# Shaping a nanobody around a dehydrogenase loop

A phenylalanine in a loop is the landmark of this site on the target, a short-chain dehydrogenase. The binder is a nanobody, numbered sequentially rather than by an antibody scheme. All structures and outcomes here come from computation, not from measurement.

Target sequence: MAYIHEFGIVECIEKNKEYVSYEPEKYHCIGVDGDLFDELMSKDFGEKMNHLETFAHNTNRPYKSLAYFGITLIPPSSHKIFLNMVSEANDRYKSEELEELMKKIAEAIKEDRWLIHYGV

Starting nanobody: EVQLVESGGGLVQPGGSLTLSCAASGSIFSSYDMAWYRQAPGKKRELVAGIDTDGIPFYMDSVKGRFTISRDNAKNSVYLQMNSLRAEDTAVYYCAAARRTSSGGIKLYWGQGTLVTVSS

Modelled complex:
């Protein structure tokens, strides 16, 4: 089954909100092919991802890495690490999808905003 | 490897209740995140609810307050209690399991599905 990971920007993060709606257009999400992402995760990218600070569904539920079922929120404090990880991986893969992800992360850094991730 | 078998689907009237079960066979059920998806005719498969390895549940907006997900690691099972059923809940319901490998990749498994029909 083909699937994609979607990453977008949260304009205004709400601390008491449970993020539970599938709204990729609202957050201007870009997609990364699931097979590509699985390959990334099988390498040192995956090990680094397991230490990336994230949150599951709301800002009060700490997580690590990305949730495969549901929604992950990525705080601004993690963005530079995440950007470096994607950049290093894309030196090898030279993927347009990873270039788009890097642009999205860079935009979130510039605007000091949270990222939102939709899993499968 | 994990094999997933759903049961408990059937015909039920609007406002009624139904409990779905998903039995997992294979190793290390406690290390899997579990989820329920559904697919109505002519529609894309959609996430309904999930429950992580620590037993923390989440629910998508369309079912929050009406459905309850739970897991019993001793019985290698996950359950979906569906209350206040509506015609819109008619779908084939699928159990899914995912875990990260030691290298950071993912193993994802799906059941065969069980049909729920909500009709008067």
């Amino acid at each position: 089954m083909a699937y994609i990971h979607e990453f977008g920007i949260v304009e205004c993060i709400e601390k008491n909100k449970e993020y539970v709606s599938y709204e990729p257009e609202k957050y201007h999400c870009i997609g990364v092919d699931g097979d590509l992402f699985d390959e990334l995760m099988s390498k040192d990218f995956g090990e680094k991802m397991n230490h990336l600070e994230t949150f599951a569904h709301n800002t009060n539920r700490p997580y690590k890495s990305l949730a495969y079922f549901g929604i992950t929120l990525i705080p601004p404090s993690s963005h530079k690490i995440f950007l470096n990880m994607v950049s290093e991986a894309n030196d090898r893969y030279k993927s347009e999808e990873l270039e788009e992800l890097m642009k999205k992360i860079a935009e979130a850094i510039k605007e000091d905003r949270w990222l939102i991730h939709y899993g499968v | 490897e994990v094999q997933l078998v759903e049961s408990g689907g059937g015909l039920v009237q609007p406002g009624g209740s139904l409990t779905l079960s998903c039995a997992a066979s294979g190793s290390i059920f406690s290390s899997y995140d579990m989820a329920w998806y559904r697919q109505a005719p002519g529609k894309k498969r959609e996430l309904v609810a999930g429950i992580d390895t620590d037993g923390i549940p989440f629910y998508m907006d369309s079912v929050k307050g009406r459905f309850t997900i739970s897991r019993d690691n001793a019985k290698n099972s996950v359950y979906l209690q569906m209350n206040s059923l509506r015609a819109e809940d008619t779908a084939v319901y699928y159990c899914a399991a995912a875990r990260r490998t030691s290298s950071g990749g993912i193993k994802l498994y799906w059941g065969q599905g069980t049909l729920v029909t909500v009709s008067s």

In the starting model, that residue, the target's Phe69, is surrounded by the binder's Asp33, Ala35, Tyr37, Phe58, Ala96, Ala98 and Leu108. Each variant makes one swap in the parent sequence, meaning the best design so far, and is compared with it.

## 1. L108W

Problem: What happens when the binder's Leu108, in CDR3, becomes a larger tryptophan?

Solution: Predicted binding is weaker. Leucine rests against the target's Phe69, whereas the variant cannot be placed reliably. The indole may be too bulky here.

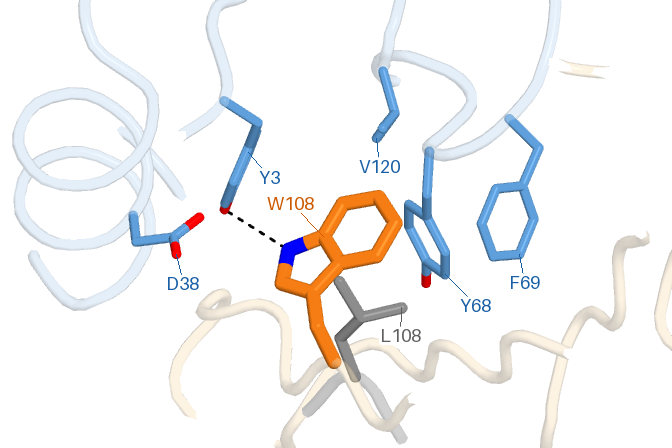
L108W, with the old side chain gray, the new one orange, and target residues including Tyr68, Phe69 and Val120 blue. In every panel, a dashed line is a polar contact in that particular model; the description keeps to bonds found in a majority of the models.

## 2. S103D

Problem: How does a negative charge fare in place of the binder's Ser103, in CDR3?

Solution: The modelled interaction is about the same. Both side chains only graze the target around Ser42 and Glu47, so the charge probably has little to act on.

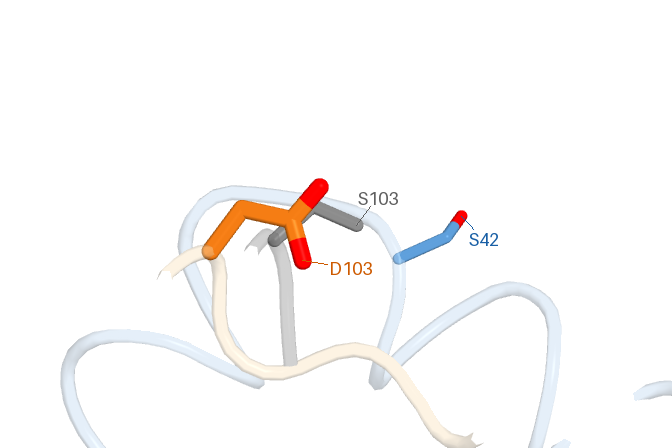
S103D beside the target's Ser42.

## 3. I56E

Problem: What follows when glutamate replaces the binder's hydrophobic Ile56, in CDR2?

Solution: Predicted binding hardly changes. Isoleucine lies against the target's Arg61. Glutamate could in principle form a salt bridge there, but it finds no lasting partner, and the original contact seems dispensable.

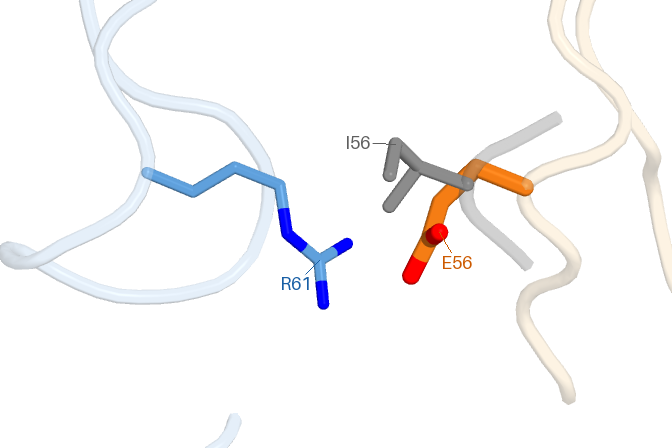
I56E with the target's Arg61.

## 4. F58V

Problem: The binder's Phe58, in CDR2, shrinks to valine. What is the effect?

Solution: The modelled interaction gets weaker. The ring meets the target's His57, Phe69 and Gly70, and without it no dependable arrangement emerges. Valine is hydrophobic too, but probably cannot cover that surface.

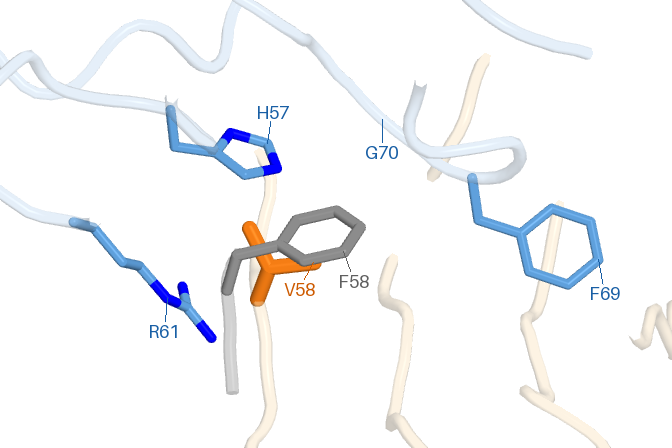
F58V with the target's His57, Arg61, Phe69 and Gly70.

## 5. A96W

Problem: What does tryptophan do in place of the binder's Ala96, in CDR3?

Solution: It makes predicted binding weaker. Alanine's methyl group touches the target's Phe69, while the variant's placement is uncertain. Tryptophan may occupy space that the target's ring needs.

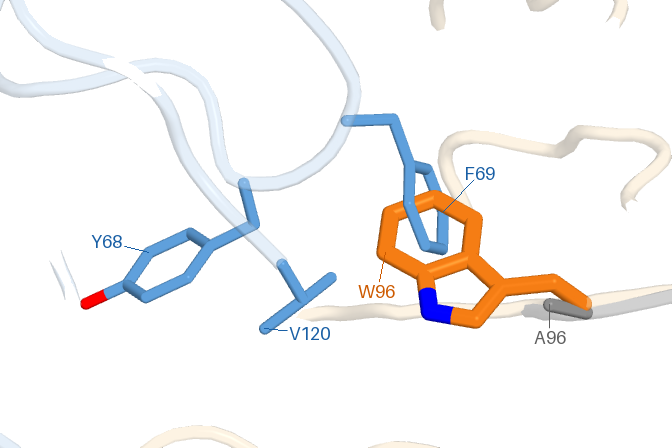
A96W laid onto the parent's pose, with the target's Tyr68, Phe69 and Val120.

## 6. K107L

Problem: Does it matter if the binder's charged Lys107, in CDR3, becomes leucine?

Solution: Yes, the modelled interaction gets stronger, and K107L joins the parent sequence. Neither side chain keeps contact with the target, but the nanobody shifts. Its Phe58 leaves the target's His57 and Phe69 for Ser21 and Tyr22, its Ile56 reaches the target's His57, and its Asp61 stops packing against the target's Val20. The benefit appears indirect, and the contacts do not reveal its cause.

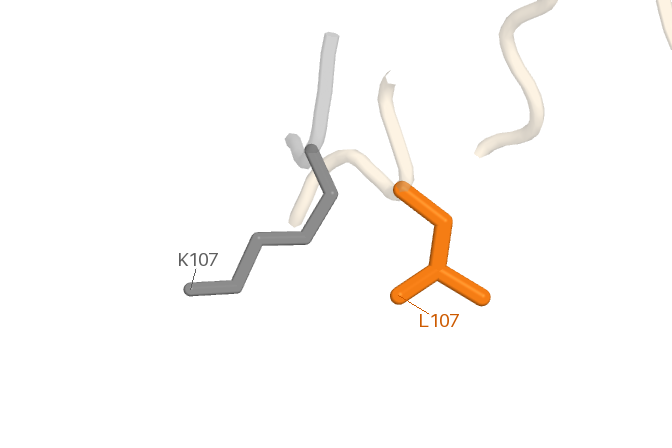
K107L, with no target residue near enough to draw.

## 7. P57M

Problem: What comes of trading the binder's rigid Pro57, in CDR2, for flexible methionine?

Solution: Predicted binding is weaker. Proline brushes the target's Val20 and His57, while methionine holds no contact. The neighbouring Ile56 loses the target's Arg61, and the binder's Phe58 loses the target's Ser21 and Ile71. Proline may serve mainly to hold CDR2 in shape.

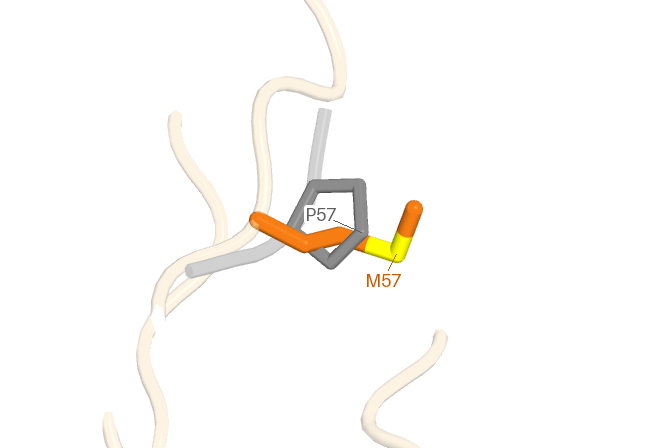
P57M, with the old binder laid onto the new pose and no target residue in range.

## 8. R100K

Problem: The binder's Arg100, in CDR3, becomes lysine and stays positive. How does the variant compare?

Solution: The modelled interaction holds roughly level. Arginine leans on the target's Met41 and hydrogen-bonds to its Leu66 backbone. In a shifted pose, lysine bonds to the target's Asn50 and Ser65, apparently an even trade, and the swap is not kept.

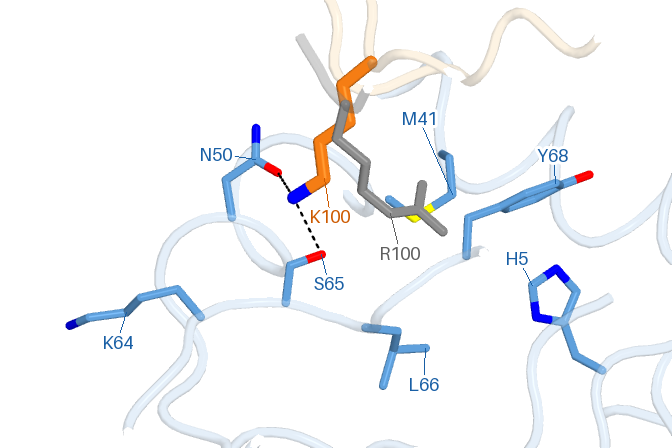
R100K among target residues including Met41, Asn50, Ser65 and Leu66.

## 9. F58L

Problem: What happens when leucine replaces the binder's aromatic Phe58?

Solution: The modelled interaction gets weaker. Leucine meets the same target residues: Ser21, Tyr22, Gly70, Ile71 and Tyr118. A flat ring may fit them more closely, though CDR3 contacts also change, with the binder's Arg100 trading the target's Met41 and Leu66 for Asn50.

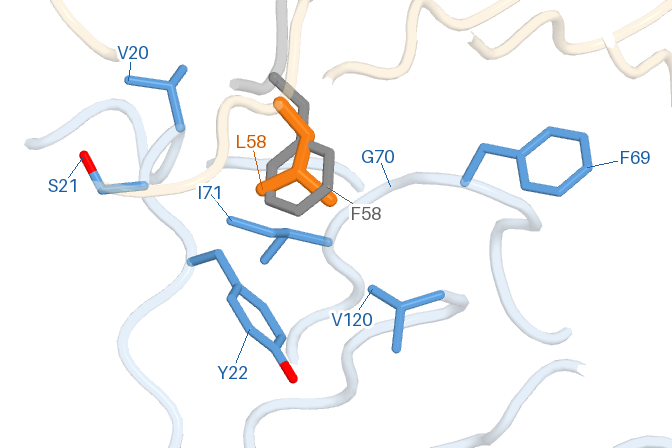
F58L with target residues including Ser21, Tyr22, Gly70 and Ile71.

## 10. G104Y

Problem: What is the effect of a tyrosine at the binder's Gly104, in CDR3?

Solution: Predicted binding stays much the same. Glycine skims the target's Met41, Gly46 and Asn50. Although the pose moves, tyrosine settles against nothing on the target, so its extra surface seems to go unused.

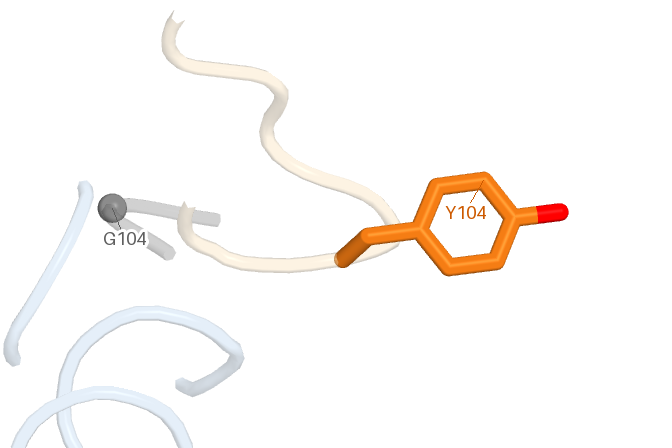
G104Y, with the old binder laid onto the new pose and no target residue close enough to show.

## 11. P57L

Problem: How does branched, hydrophobic leucine fare at the binder's Pro57?

Solution: Predicted binding is weaker. Proline's light touch on the target's Val20 and His57 disappears, the pose shifts, and the binder's Phe58 loses the target's Ser21, Tyr22 and Ile71. As with methionine, this suggests that proline's backbone constraint matters.

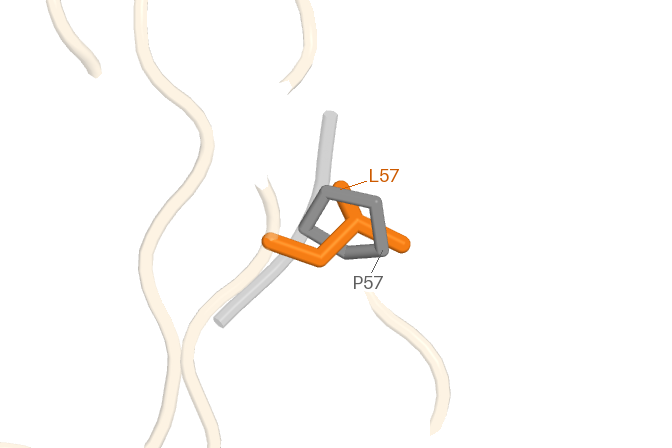
P57L, with the old binder laid onto the new pose and no target residue nearby.

## 12. F58V

Problem: What does valine do at the binder's Phe58 now that the parent sequence carries K107L?

Solution: The modelled interaction gets far weaker. Valine touches only the target's His57, giving up the broad patch around Tyr22 and Ile71. The binder's Tyr59 also loses its backbone hydrogen bond to the target's Tyr22, and its Met60 no longer packs there. The ring probably helps seat this whole stretch.

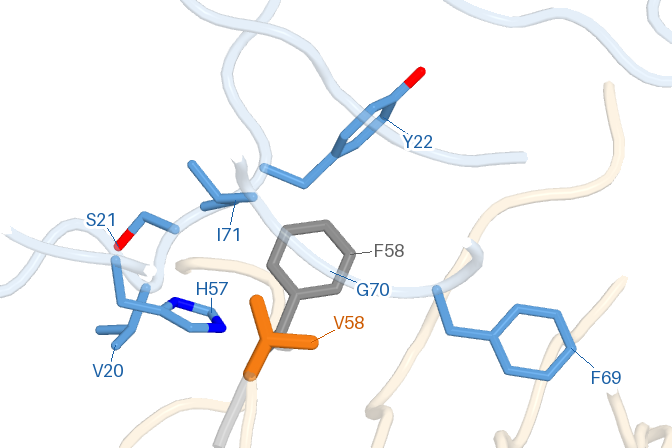
F58V with target residues including Ser21, Tyr22, His57 and Ile71.

## 13. A97V

Problem: The binder's Ala97, in CDR3, grows to valine. What follows?

Solution: Predicted binding is essentially unchanged. Either side chain makes only glancing contact with the target's Phe69, so the added bulk probably points elsewhere. The backbone bond between the binder's Tyr59 and the target's Tyr22 is lost at no evident cost.

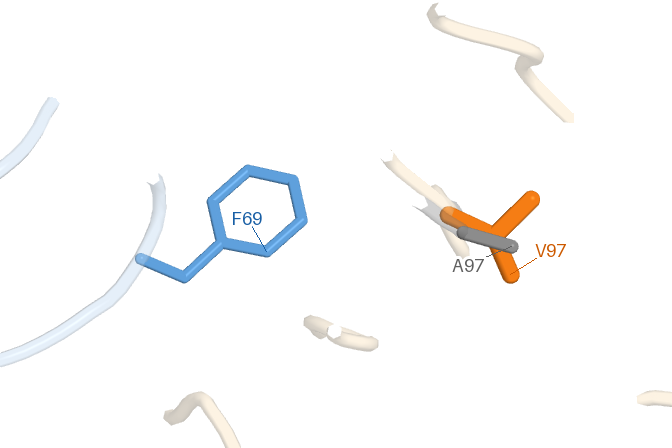
A97V with the target's Phe69.

## 14. A35V

Problem: What does the same enlargement do at the binder's Ala35, in CDR1?

Solution: Here predicted binding is far weaker. Alanine sits directly against the target's Phe69, and the valine variant has no convincing placement. There may be room for little more than a methyl group.

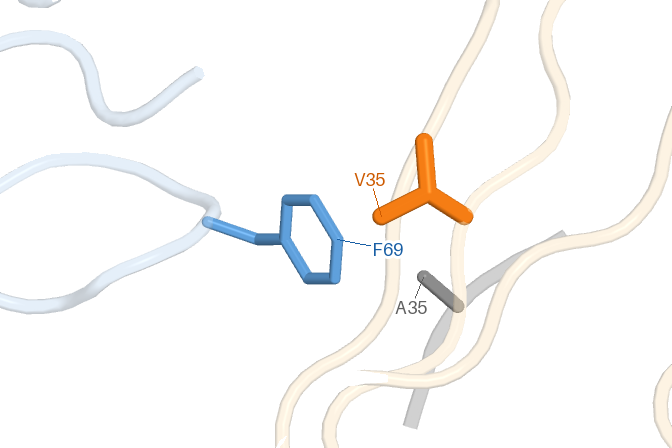
A35V with the target's Phe69.

## 15. A35Y

Problem: How does an aromatic tyrosine fare at the binder's Ala35?

Solution: The modelled interaction gets much weaker. Aromatic rings can stack, but alanine's contact with the target's Phe69 gives way to an unreliable pose. Crowding would explain both this result and the one for valine.

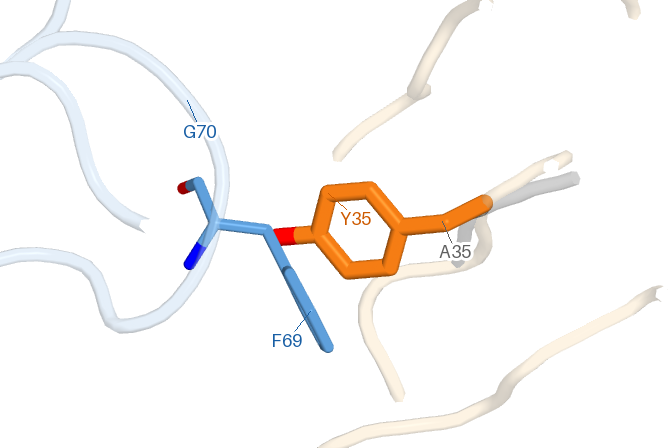
A35Y with the target's Phe69 and Gly70.

## 16. D33L

Problem: What happens when the binder's acidic Asp33, in CDR1, becomes nonpolar leucine?

Solution: Predicted binding is weaker. Both residues lie against the target's Phe69, which might seem to suit leucine. However, the pose shifts, and the binder's Phe58 exchanges the target's Ser21 and Tyr22 for His57 and Phe69. These contacts alone do not explain the decline.

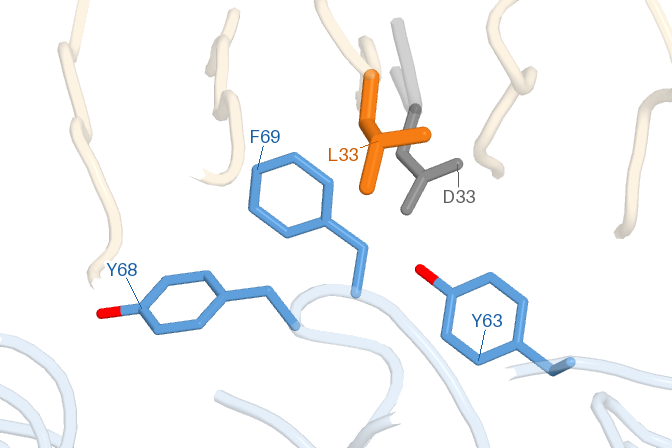
D33L with the target's Tyr63, Tyr68 and Phe69.

## 17. S103I

Problem: What does hydrophobic isoleucine do in place of the binder's Ser103?

Solution: It leaves the modelled interaction about where it is. The nanobody repositions, but isoleucine, like serine, only skirts the target around Met41 and Glu47. Together with the aspartate variant, this suggests a tolerant position on the rim.

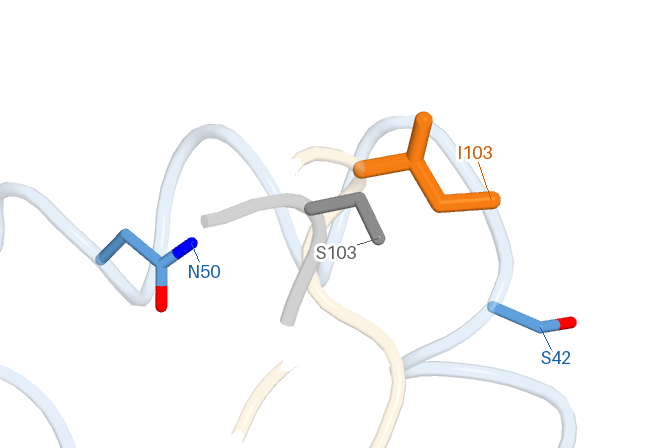
S103I with the target's Ser42 and Asn50.

## 18. A98V

Problem: The binder's Ala98, in CDR3, grows to valine. What follows?

Solution: The modelled interaction gets far stronger, and A98V joins the parent sequence. Valine keeps alanine's partners, the target's Tyr68 and Phe69, and plausibly fills the space beside their rings more completely. The pose also shifts: the binder's Tyr37, Arg45 and Phe58 gain packing against the target's Val120, Met1 and His57, respectively. Among the losses, the binder's Asp33 leaves the target's Phe69.

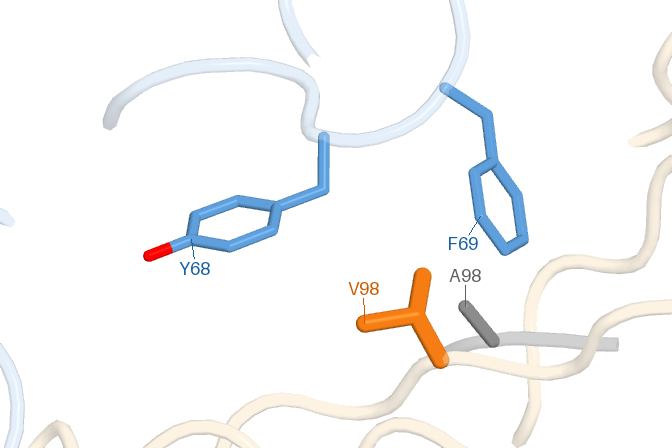
A98V with the target's Tyr68 and Phe69.

## What this target wants

The best design carries K107L and A98V. Its predicted binding is far stronger than that of the starting nanobody, and its interface is modelled with moderate confidence.

Final nanobody: EVQLVESGGGLVQPGGSLTLSCAASGSIFSSYDMAWYRQAPGKKRELVAGIDTDGIPFYMDSVKGRFTISRDNAKNSVYLQMNSLRAEDTAVYYCAAVRRTSSGGILLYWGQGTLVTVSS

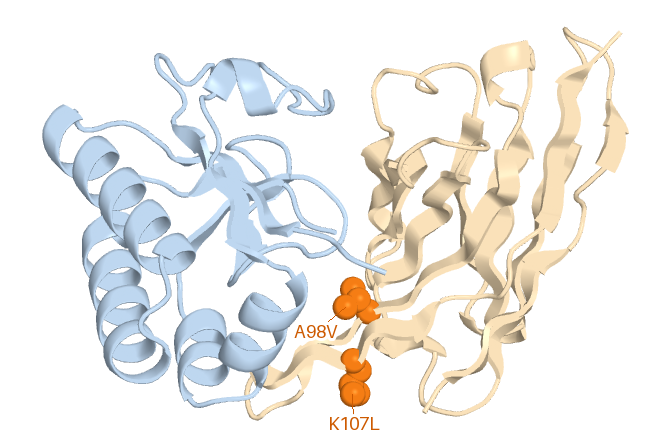
The final complex, with the target pale blue, the binder pale orange and the side chains that differ from the start as orange spheres.

The predictions favor a closely fitted hydrophobic pocket for the target's Phe69, lined by the binder's Ala35, Tyr37, Phe58, Ala96, Val98 and Leu108. Hydrogen bonds surround it in the final model: the binder's Tyr37 reaches the target's Val120 backbone, its Asp61 the target's Val20 and Ser21, and its Arg100 the target's Gly46, Asn50 and Ser65.

Preferred size depends on position. On the binder, the models favor alanine at 35 and 96, valine at 98, phenylalanine at 58 and leucine over tryptophan at 108. They also prefer Pro57 and Leu107, perhaps for their influence on loop shape, and aspartate over leucine at 33. The swaps tried at binder positions 56, 97, 100, 103 and 104 make little difference.

The changes to avoid, as far as the predictions go, are enlarging the binder's Ala35, putting tryptophan at 96 or 108, removing the ring at 58, replacing the proline at 57 and putting leucine at 33.